Designing a minibinder against a Pseudonocardia cupin

Target, a cupin from Pseudonocardia: MSFVKYTAEDASWMRFADRRIFLGDVVDASNSTSMGVGLAHFGAGESMPWTPSYDEAVVVLDGEFTVERGAERVTAGPGEIIWLRPGPEVVYRAGPEPVTLAFATHPVWTSTDETAAAASVLQPVALAEVEGANR

Starting binder, 82 residues: NKSSMSRSEQEELDQKVLRKGKETMKELVKIEDVSEEEVIKMMEDVYKELLEKYDLSERAKYMLRMYKENGIPQLKARRKRQ

Computed backbone of the complex, before any changes:
């Protein structure tokens, strides 16, 4: 098994609806049958409702990132980790500044019913659009 | 509904084709000696050929389409830098 470095240039970037929220997979079904790995960017104040049917680890690289369900919430800043298990809908939310993060899932996040949901709201974009929305 | 999916032959086929599709789109993005429109046509042709040749799961069909669609804005962005 070889070691592979991935950068934002390698990711398959997708935009969530018309929001400034971008997901970029670097490890997906093309190179994994188990774990998914990617990068994400949330514009300041953006939020994404999502129902995770997978385990997920989020590592915040910049900004502050919150996961919420009703009154329950957890906020992480740079260098901190949020762990989620499969469950009811949560809201992912960026604070007043843009957020950059890495995430890993098990299994690959597109392997379930969320693939159909993703097809309805995710649009492919170039990295330049992701970098431009960082403001 | 929530039943486990077979991870055997279908997953191996899906992964093989997705790997081929993803790598091919990445190589097409790098082509410089033909028009942007011609490269986009090549991407569409590869996508259609892989869909016709292989009996992919619905998940894999979605991902293959996304690789093709990701290639297009990447091609445009690369050519603007040049």
């Amino acid at each position: 098994m070889s070691f592979v470095k991935y950068t934002a240039e390698d990711a398959s970037w997708m935009r969530f609806a018309d929001r400034r929220i971008f997901l970029g997979d670097v490890v997906d079904a093309s190179n994994s049958t188990s774990m998914g790995v990617g990068l994400a960017h949330f514009g300041a104040g953006e939020s994404m409702p999502w129902t995770p049917s997978y385990d997920e680890a989020v590592v915040v690289l910049d900004g502050e990132f919150t996961v919420e369900r009703g009154a329950e919430r957890v906020t992480a800043g740079p260098g901190e980790i949020i762990w989620l298990r499969p469950g009811p809908e949560v809201v992912y939310r960026a604070g007043p500044e843009p957020v950059t993060l890495a995430f890993a899932t098990h299994p690959v996040w597109t392997s379930t019913d969320e693939t159909a949901a993703a097809a309805s709201v995710l649009q492919p974009v170039a990295l330049a659009e992701v970098e431009g929305a960082n403001r | 509904n929530k039943s486990s999916m077979s991870r055997s032959e279908q997953e191996e086929l899906d992964q093989k084709v997705l790997r081929k599709g993803k790598e091919t789109m990445k190589e097409l993005v790098k082509i410089e000696d033909v028009s942007e429109e011609e490269v986009i046509k090549m991407m569409e042709d590869v996508y259609k050929e892989l869909l016709e040749k292989y009996d992919l799961s619905e998940r894999a069909k979605y991902m293959l389409r996304m690789y093709k669609e990701n290639g297009i804005p990447q091609l445009k962005a690369r050519r603007k830098r040049q």

The target site combines an edge running from Asp10 to Met14, Val26 and the loop from Asp28 to Thr33, a largely helical patch between Trp109 and Ala119, and a stretch from Pro124 to Ala128. All structures and binding effects here are computed, not measured. Every change is made to the binder, and each trial is compared with the incumbent, the best design so far. The starting design has no reliably modelled position on the target.

Q: What does L18R/E69L do, in the binder's first and third helices?

A: The variant is predicted to bind worse. It trades a hydrophobic residue for a charged one and a charged one for a hydrophobic one, but neither design docks convincingly, so contacts cannot explain the result.

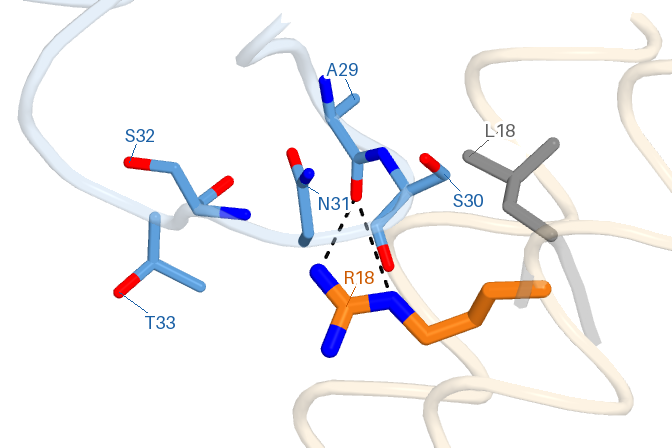
L18R beside target Ala29 to Thr33, with the old side chain gray, the new one orange and target residues blue. Each close-up shows one of several predicted models, with close polar atoms joined by dashes; the text goes by what most predictions agree on, which may be fewer bonds.

Q: How does K26R/R59Q, in the same two helices, compare?

A: It outperforms in silico and becomes the incumbent. A credible pose appears: binder Arg26 hydrogen-bonds to target Ser12 and the backbone of Asp10, while binder Gln59 rests against target Thr110 and Ser111. Arginine's multiple donors and glutamine's neutral amide plausibly suit these polar surfaces, though their effects cannot be separated.

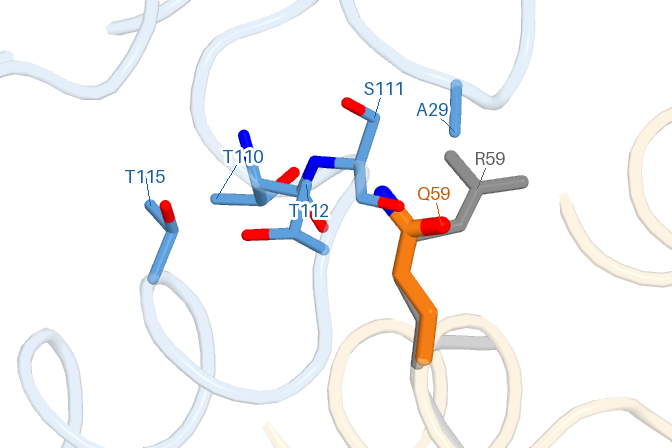
R59Q near target Thr110, Ser111, Thr112 and Thr115.

Q: What follows from K22Y in the first helix?

A: It is predicted to destabilize the complex greatly. Binder Lys22 forms a salt bridge with target Asp28, and with tyrosine the pose becomes uncertain. The bulky, neutral ring probably fits poorly where a flexible, positive chain meets the acid.

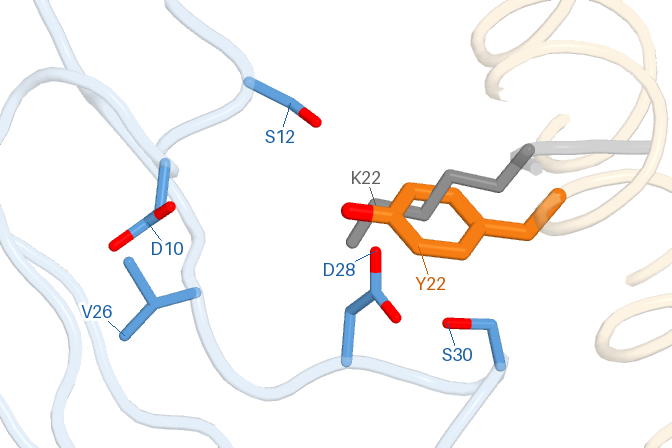
K22Y near target Asp10, Ser12, Val26, Asp28 and Ser30.

Q: And E11Y, earlier in that helix?

A: This is expected to be a weaker binder. Binder Glu11 only grazes target Thr33, yet the tyrosine variant has no dependable pose. So slight a contact does little to explain the loss.

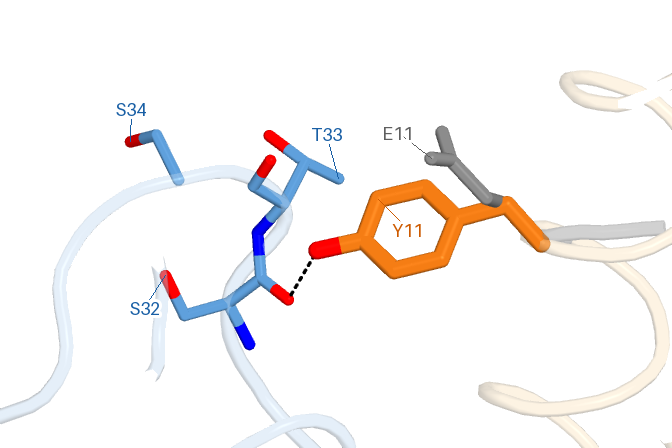
E11Y near target Ser32, Thr33 and Ser34.

Q: What happens when Q15A shortens a first-helix side chain?

A: The design underperforms in silico. Binder Gln15 lies against target Ser30 and Asn31, whereas alanine just brushes Ala29 and Ser30. Binder Arg26 gains packing against target Asp10, but the result suggests that position 15 needs enough length to cover the loop.

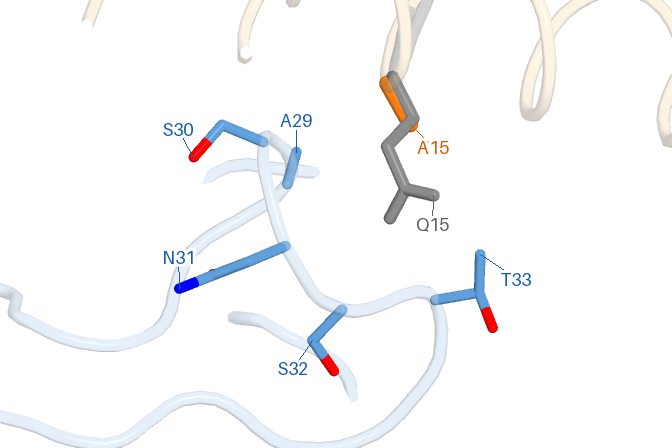
Q15A beside target Ala29 to Thr33.

Q: How does E69V/Q74L fare in the third helix?

A: It is a far poorer predicted binder. Binder Glu69 rests on target Pro124 and binder Gln74 skims target Ala126; afterwards, no reliable pose remains. Valine's low helix propensity may contribute, but either change could be responsible.

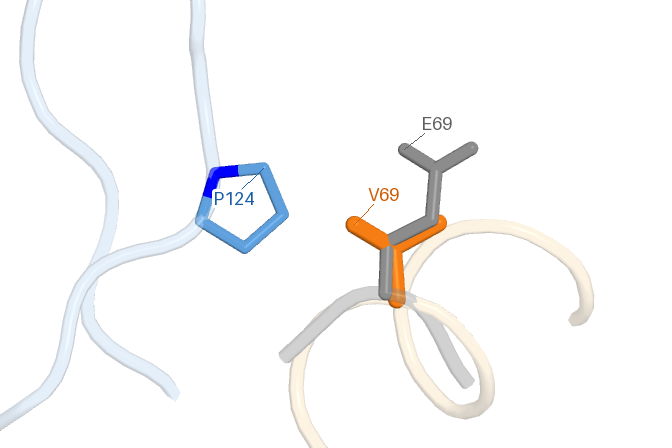
E69V beside target Pro124.

Q: What is the effect of R19M/P73I, in the first and third helices?

A: Predicted binding is about the same, and the incumbent stays. Binder Met19, like the arginine, hardly reaches target Ser30. Binder Ile73 extends proline's contact with target Val125 to Pro124 and Ala126, but binder Asn70 loses its hydrogen bonds to the backbone of target Trp13 and Val125. The gain and loss may cancel.

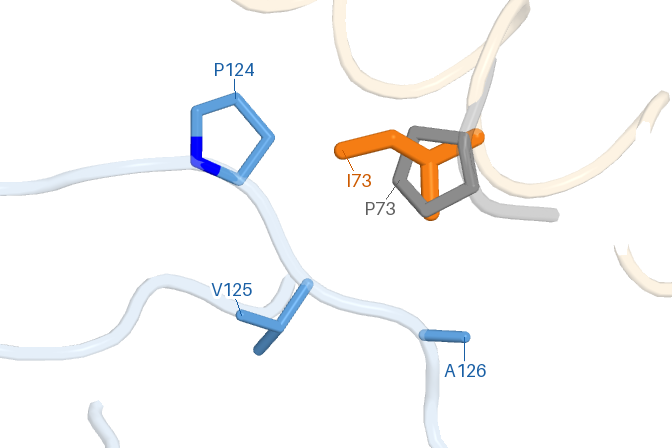
P73I beside target Pro124, Val125 and Ala126.

Q: What about P73A at the same position?

A: It is predicted to bind far better and becomes the incumbent. Binder Ala73 sits against target Val125 just as proline does, so the contacts do not explain the gain. Proline lacks the backbone NH that a helix uses for hydrogen bonding; alanine probably regularizes the helix without the bulk of isoleucine.

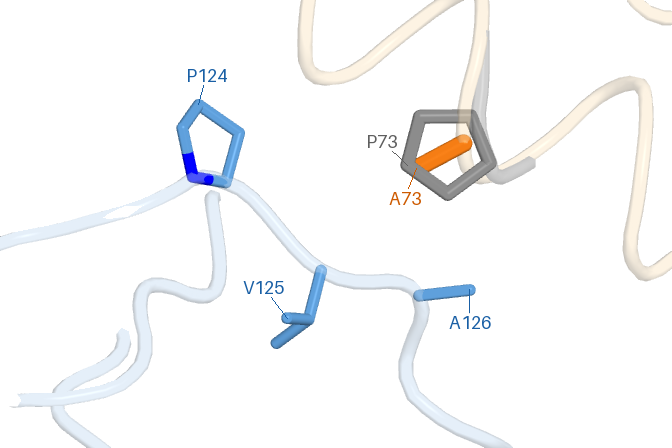
P73A beside target Pro124, Val125 and Ala126.

Q: What does E32D do in a binder loop?

A: It performs about equally in silico and is not kept. Neither acid makes lasting contact with the target, and the charge is preserved.

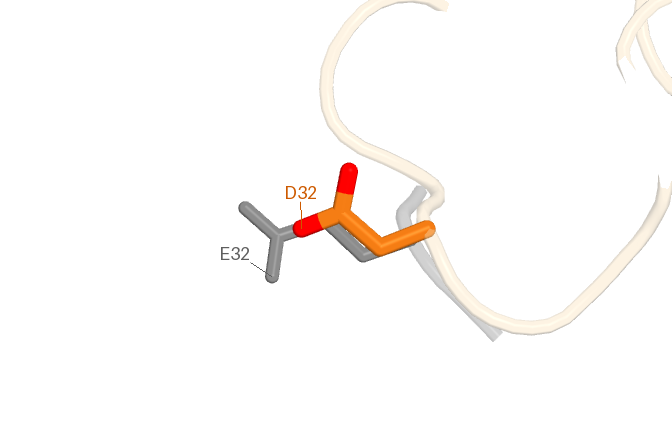
E32D, with no target residue close enough to draw.

Q: How does L18N/M63H/A73S, across the first and third helices, turn out?

A: It is expected to be a much weaker binder. In the incumbent, binder Leu18 lies against target Ala29 and Ser30, binder Met63 against target Thr110, and binder Ala73 against target Val125. Making them all more polar leaves no trustworthy pose, perhaps through lost hydrophobic packing, though no single change can be blamed.

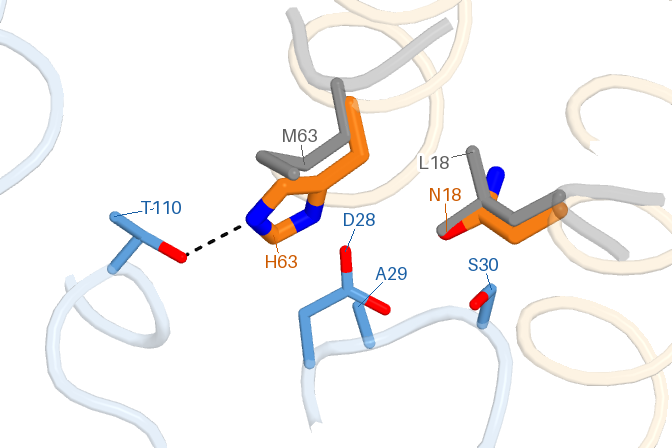
M63H and L18N near target Asp28, Ala29, Ser30 and Thr110.

Q: What comes of K16M in the first helix?

A: The predicted stability of the complex is essentially unchanged, so the incumbent stands. Neither side chain engages the target consistently, which likely leaves methionine nothing to bury itself against.

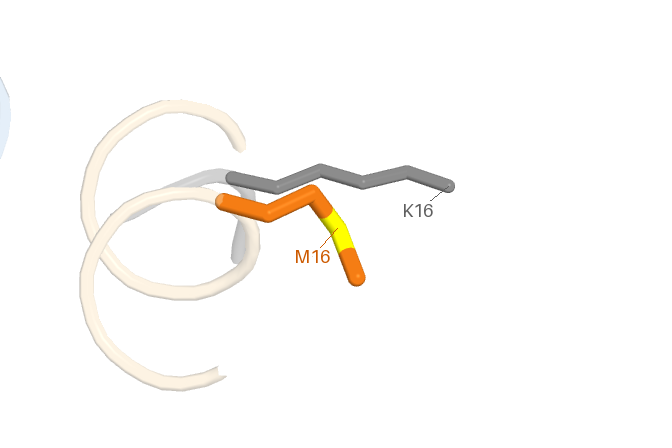
K16M, with no target residue close enough to draw.

Q: How does M63L/M66Q compare in the third helix?

A: It is predicted to bind about as well and is not adopted. Binder Leu63 retains methionine's contact with target Thr110 and adds Ala29. Binder Gln66 still rests on target Pro124, suggesting that a polar chain of similar length can serve there.

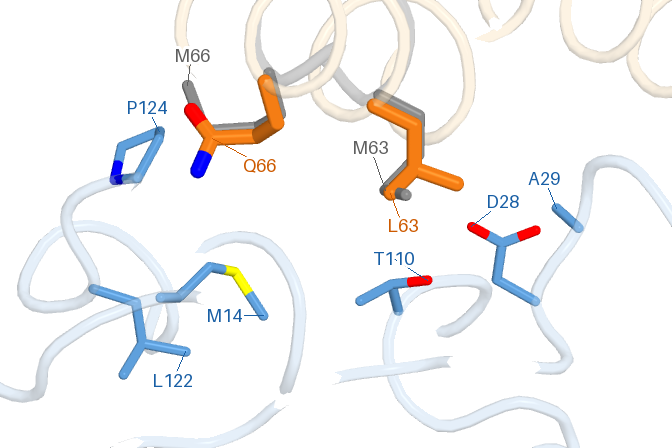
M63L and M66Q near target Met14, Asp28, Ala29, Thr110 and Pro124.

Q: What does Q15S/Y67K do, in the first and third helices?

A: The pair is predicted to destabilize the complex severely. Binder Gln15 covers target Ser30 and Asn31, while binder Tyr67 hydrogen-bonds to target Asp28 and leans on Ser30. The variant no longer docks reliably. Shortening position 15 echoes Q15A, and losing the ring may add to the damage.

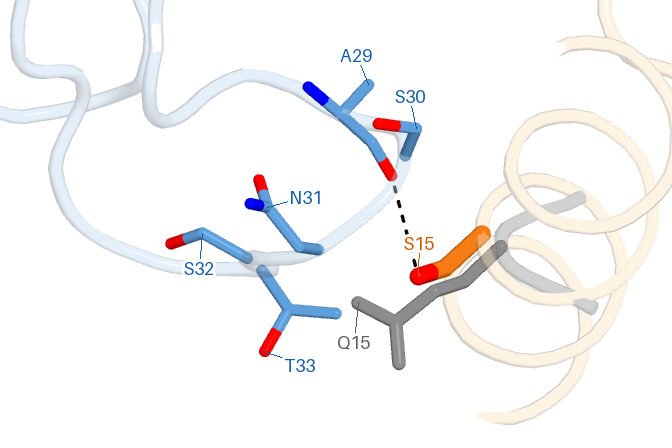
Q15S beside target Ala29 to Thr33.

Q: And E11Q/Q15M/Y62W, also in those helices?

A: This is a better predicted binder and the new incumbent. Binder Gln11, like glutamate, only grazes target Thr33. Binder Met15 keeps glutamine's contacts with target Ser30 and Asn31 and adds Ser32 and Thr33. Where tyrosine meets target Ala119, binder Trp62 also covers Thr110, Thr115 and Ala118, whose small side chains plausibly leave room for a broad ring. Binder Met66 gains contact with target Met14. Wider packing probably helps, but the credit belongs to the group.

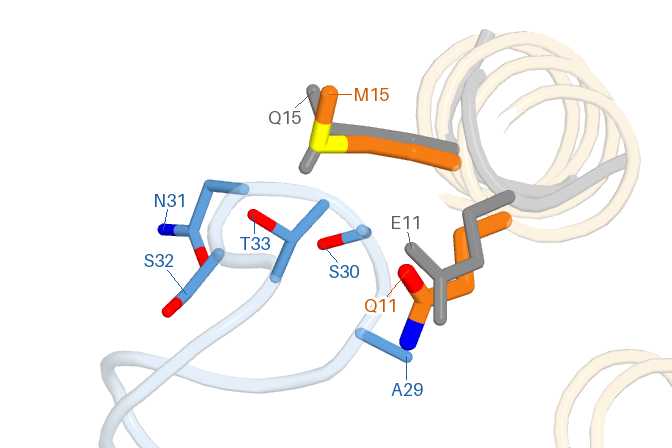
Q15M and E11Q beside target Ala29 to Thr33.

Q: What is the result of M66S in the third helix?

A: It is predicted to bind worse. Binder Met66 nestles against target Met14 and Pro124, both of which serine scarcely reaches. Since glutamine is tolerated here alongside M63L, lost length is a likelier cause than polarity alone.

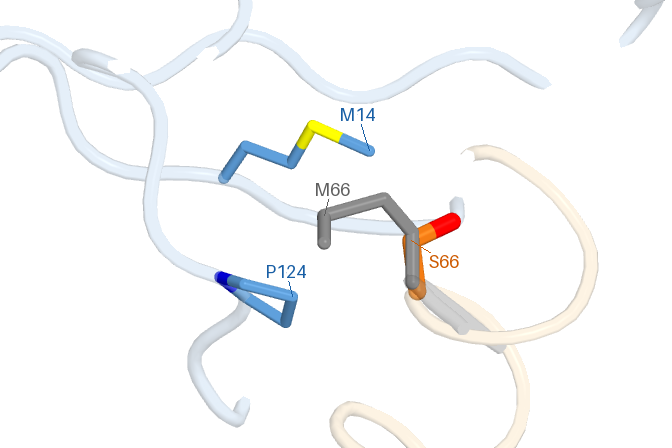
M66S near target Met14 and Pro124.

Q: How does K20I fare in the first helix?

A: It is level with the incumbent in silico and is not kept. Neither residue has a persistent target contact. Binder Trp62 loses its contact with target Ala118, at no evident cost.

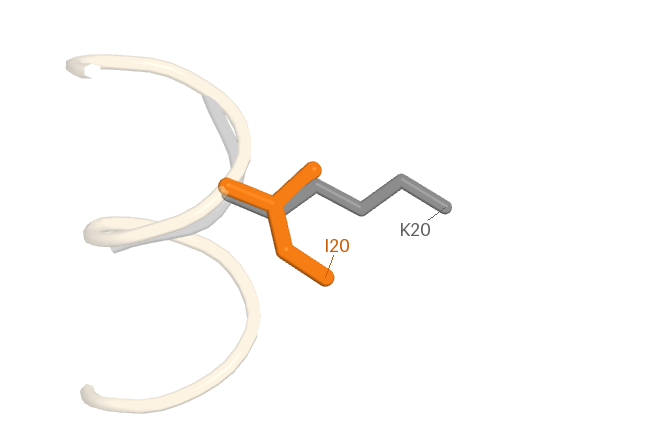
K20I, with no target residue close enough to draw.

Q: What does R26K/M63Q/R81A do, spanning the first and third helices?

A: Expected binding strength is about the same, and the incumbent remains. Binder Lys26 gives up arginine's hydrogen bonds and only brushes target Asp10. Binder Gln63 replaces methionine's packing against target Asp28 and Thr110 with a hydrogen bond to Thr110, and binder Ala81 loses arginine's faint touch on target Ala128.

Elsewhere, binder Lys22 loses its salt bridge to target Asp28, while binder Tyr67 gains a hydrogen bond to target Ser30 and binder Gln74 settles against target Ala126. The new contacts may offset the losses.

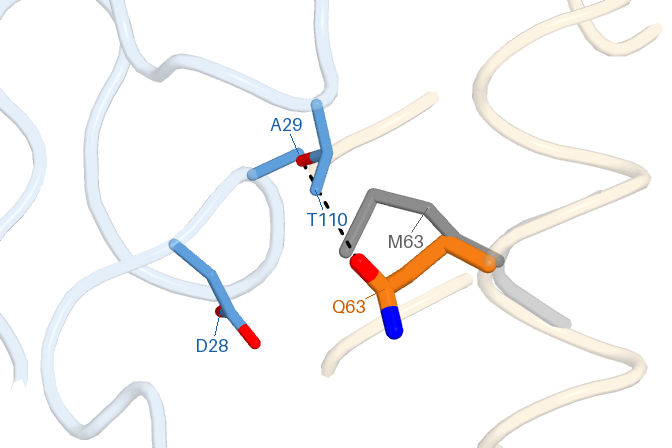
M63Q near target Asp28, Ala29 and Thr110.

Q: What happens with R26Y?

A: The design is a poorer predicted binder. Binder Tyr26 keeps the hydrogen bond to target Ser12 but loses the one to the backbone of Asp10. Again binder Lys22 loses its salt bridge, and binder Tyr67 and Gln74 gain the same contacts as before. The previous trial absorbs similar losses, so the difference may lie in the positive charge or flexibility that lysine shares with arginine, or in that trial's other changes.

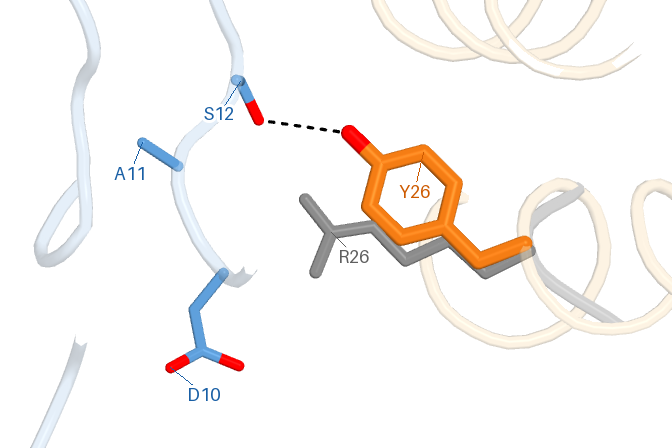
R26Y beside target Asp10, Ala11 and Ser12.

Q: What does R81A do alone, at the end of the third helix?

A: It makes no appreciable difference to predicted binding and is not kept. Binder Arg81 just skims target Ala128 and alanine makes no lasting contact, so the position appears peripheral.

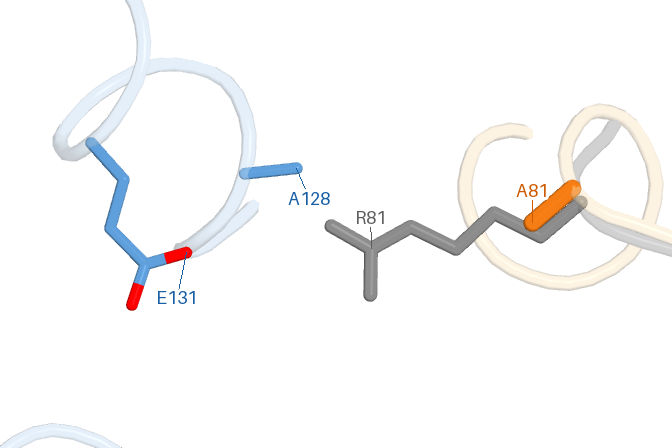
R81A near target Ala128 and Glu131.

The best design overall carries E11Q/Q15M/K26R/R59Q/Y62W/P73A. It is predicted to bind far better than the start, with a confidently modelled interface.

Final binder: NKSSMSRSEQQELDMKVLRKGKETMRELVKIEDVSEEEVIKMMEDVYKELLEKYDLSEQAKWMLRMYKENGIAQLKARRKRQ

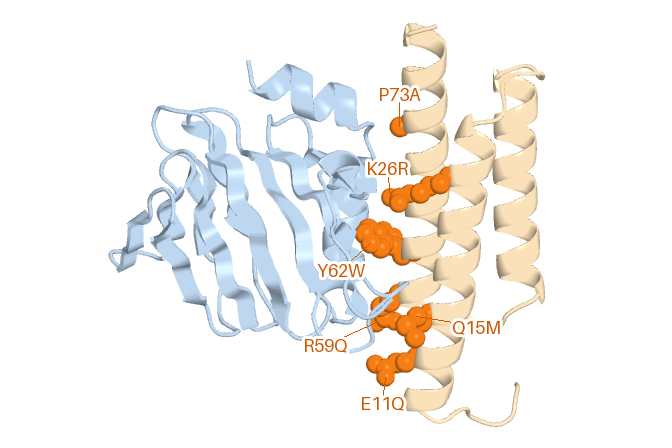
The final complex, with the target pale blue, the binder pale orange and side chains that differ from the start as orange spheres.

On the binder's first helix, the predictions favor a long side chain such as Met15, with Leu18 beside it, against the target loop from Ala29 to Thr33. They also favor flexible, positive residues: binder Lys22 facing target Asp28, and binder Arg26 facing target Asp10 and Ser12.

On the third helix, the favored design places Gln59 and the broad Trp62 against the target's Thr110 to Ala119 patch. Binder position 63 accepts methionine, leucine or glutamine beside target Thr110 in the combinations tried, and position 66 needs length to reach target Met14 and Pro124. Binder Tyr67 hydrogen-bonds to target Asp28, binder Glu69 rests on target Pro124, and binder Asn70 bonds to the target backbone at Trp13 and Val125. The clearest single gain comes from a small, helix-friendly alanine at binder position 73, against target Val125.

The predictions argue against short side chains at binder positions 15 and 66, tyrosine at 11, 22 or 26, and proline at 73. Replacing binder Leu18, Tyr67 or Glu69 looks risky, although each is tested only in combination. The changes tried at binder positions 16, 20, 32 and 81 offer no predicted benefit.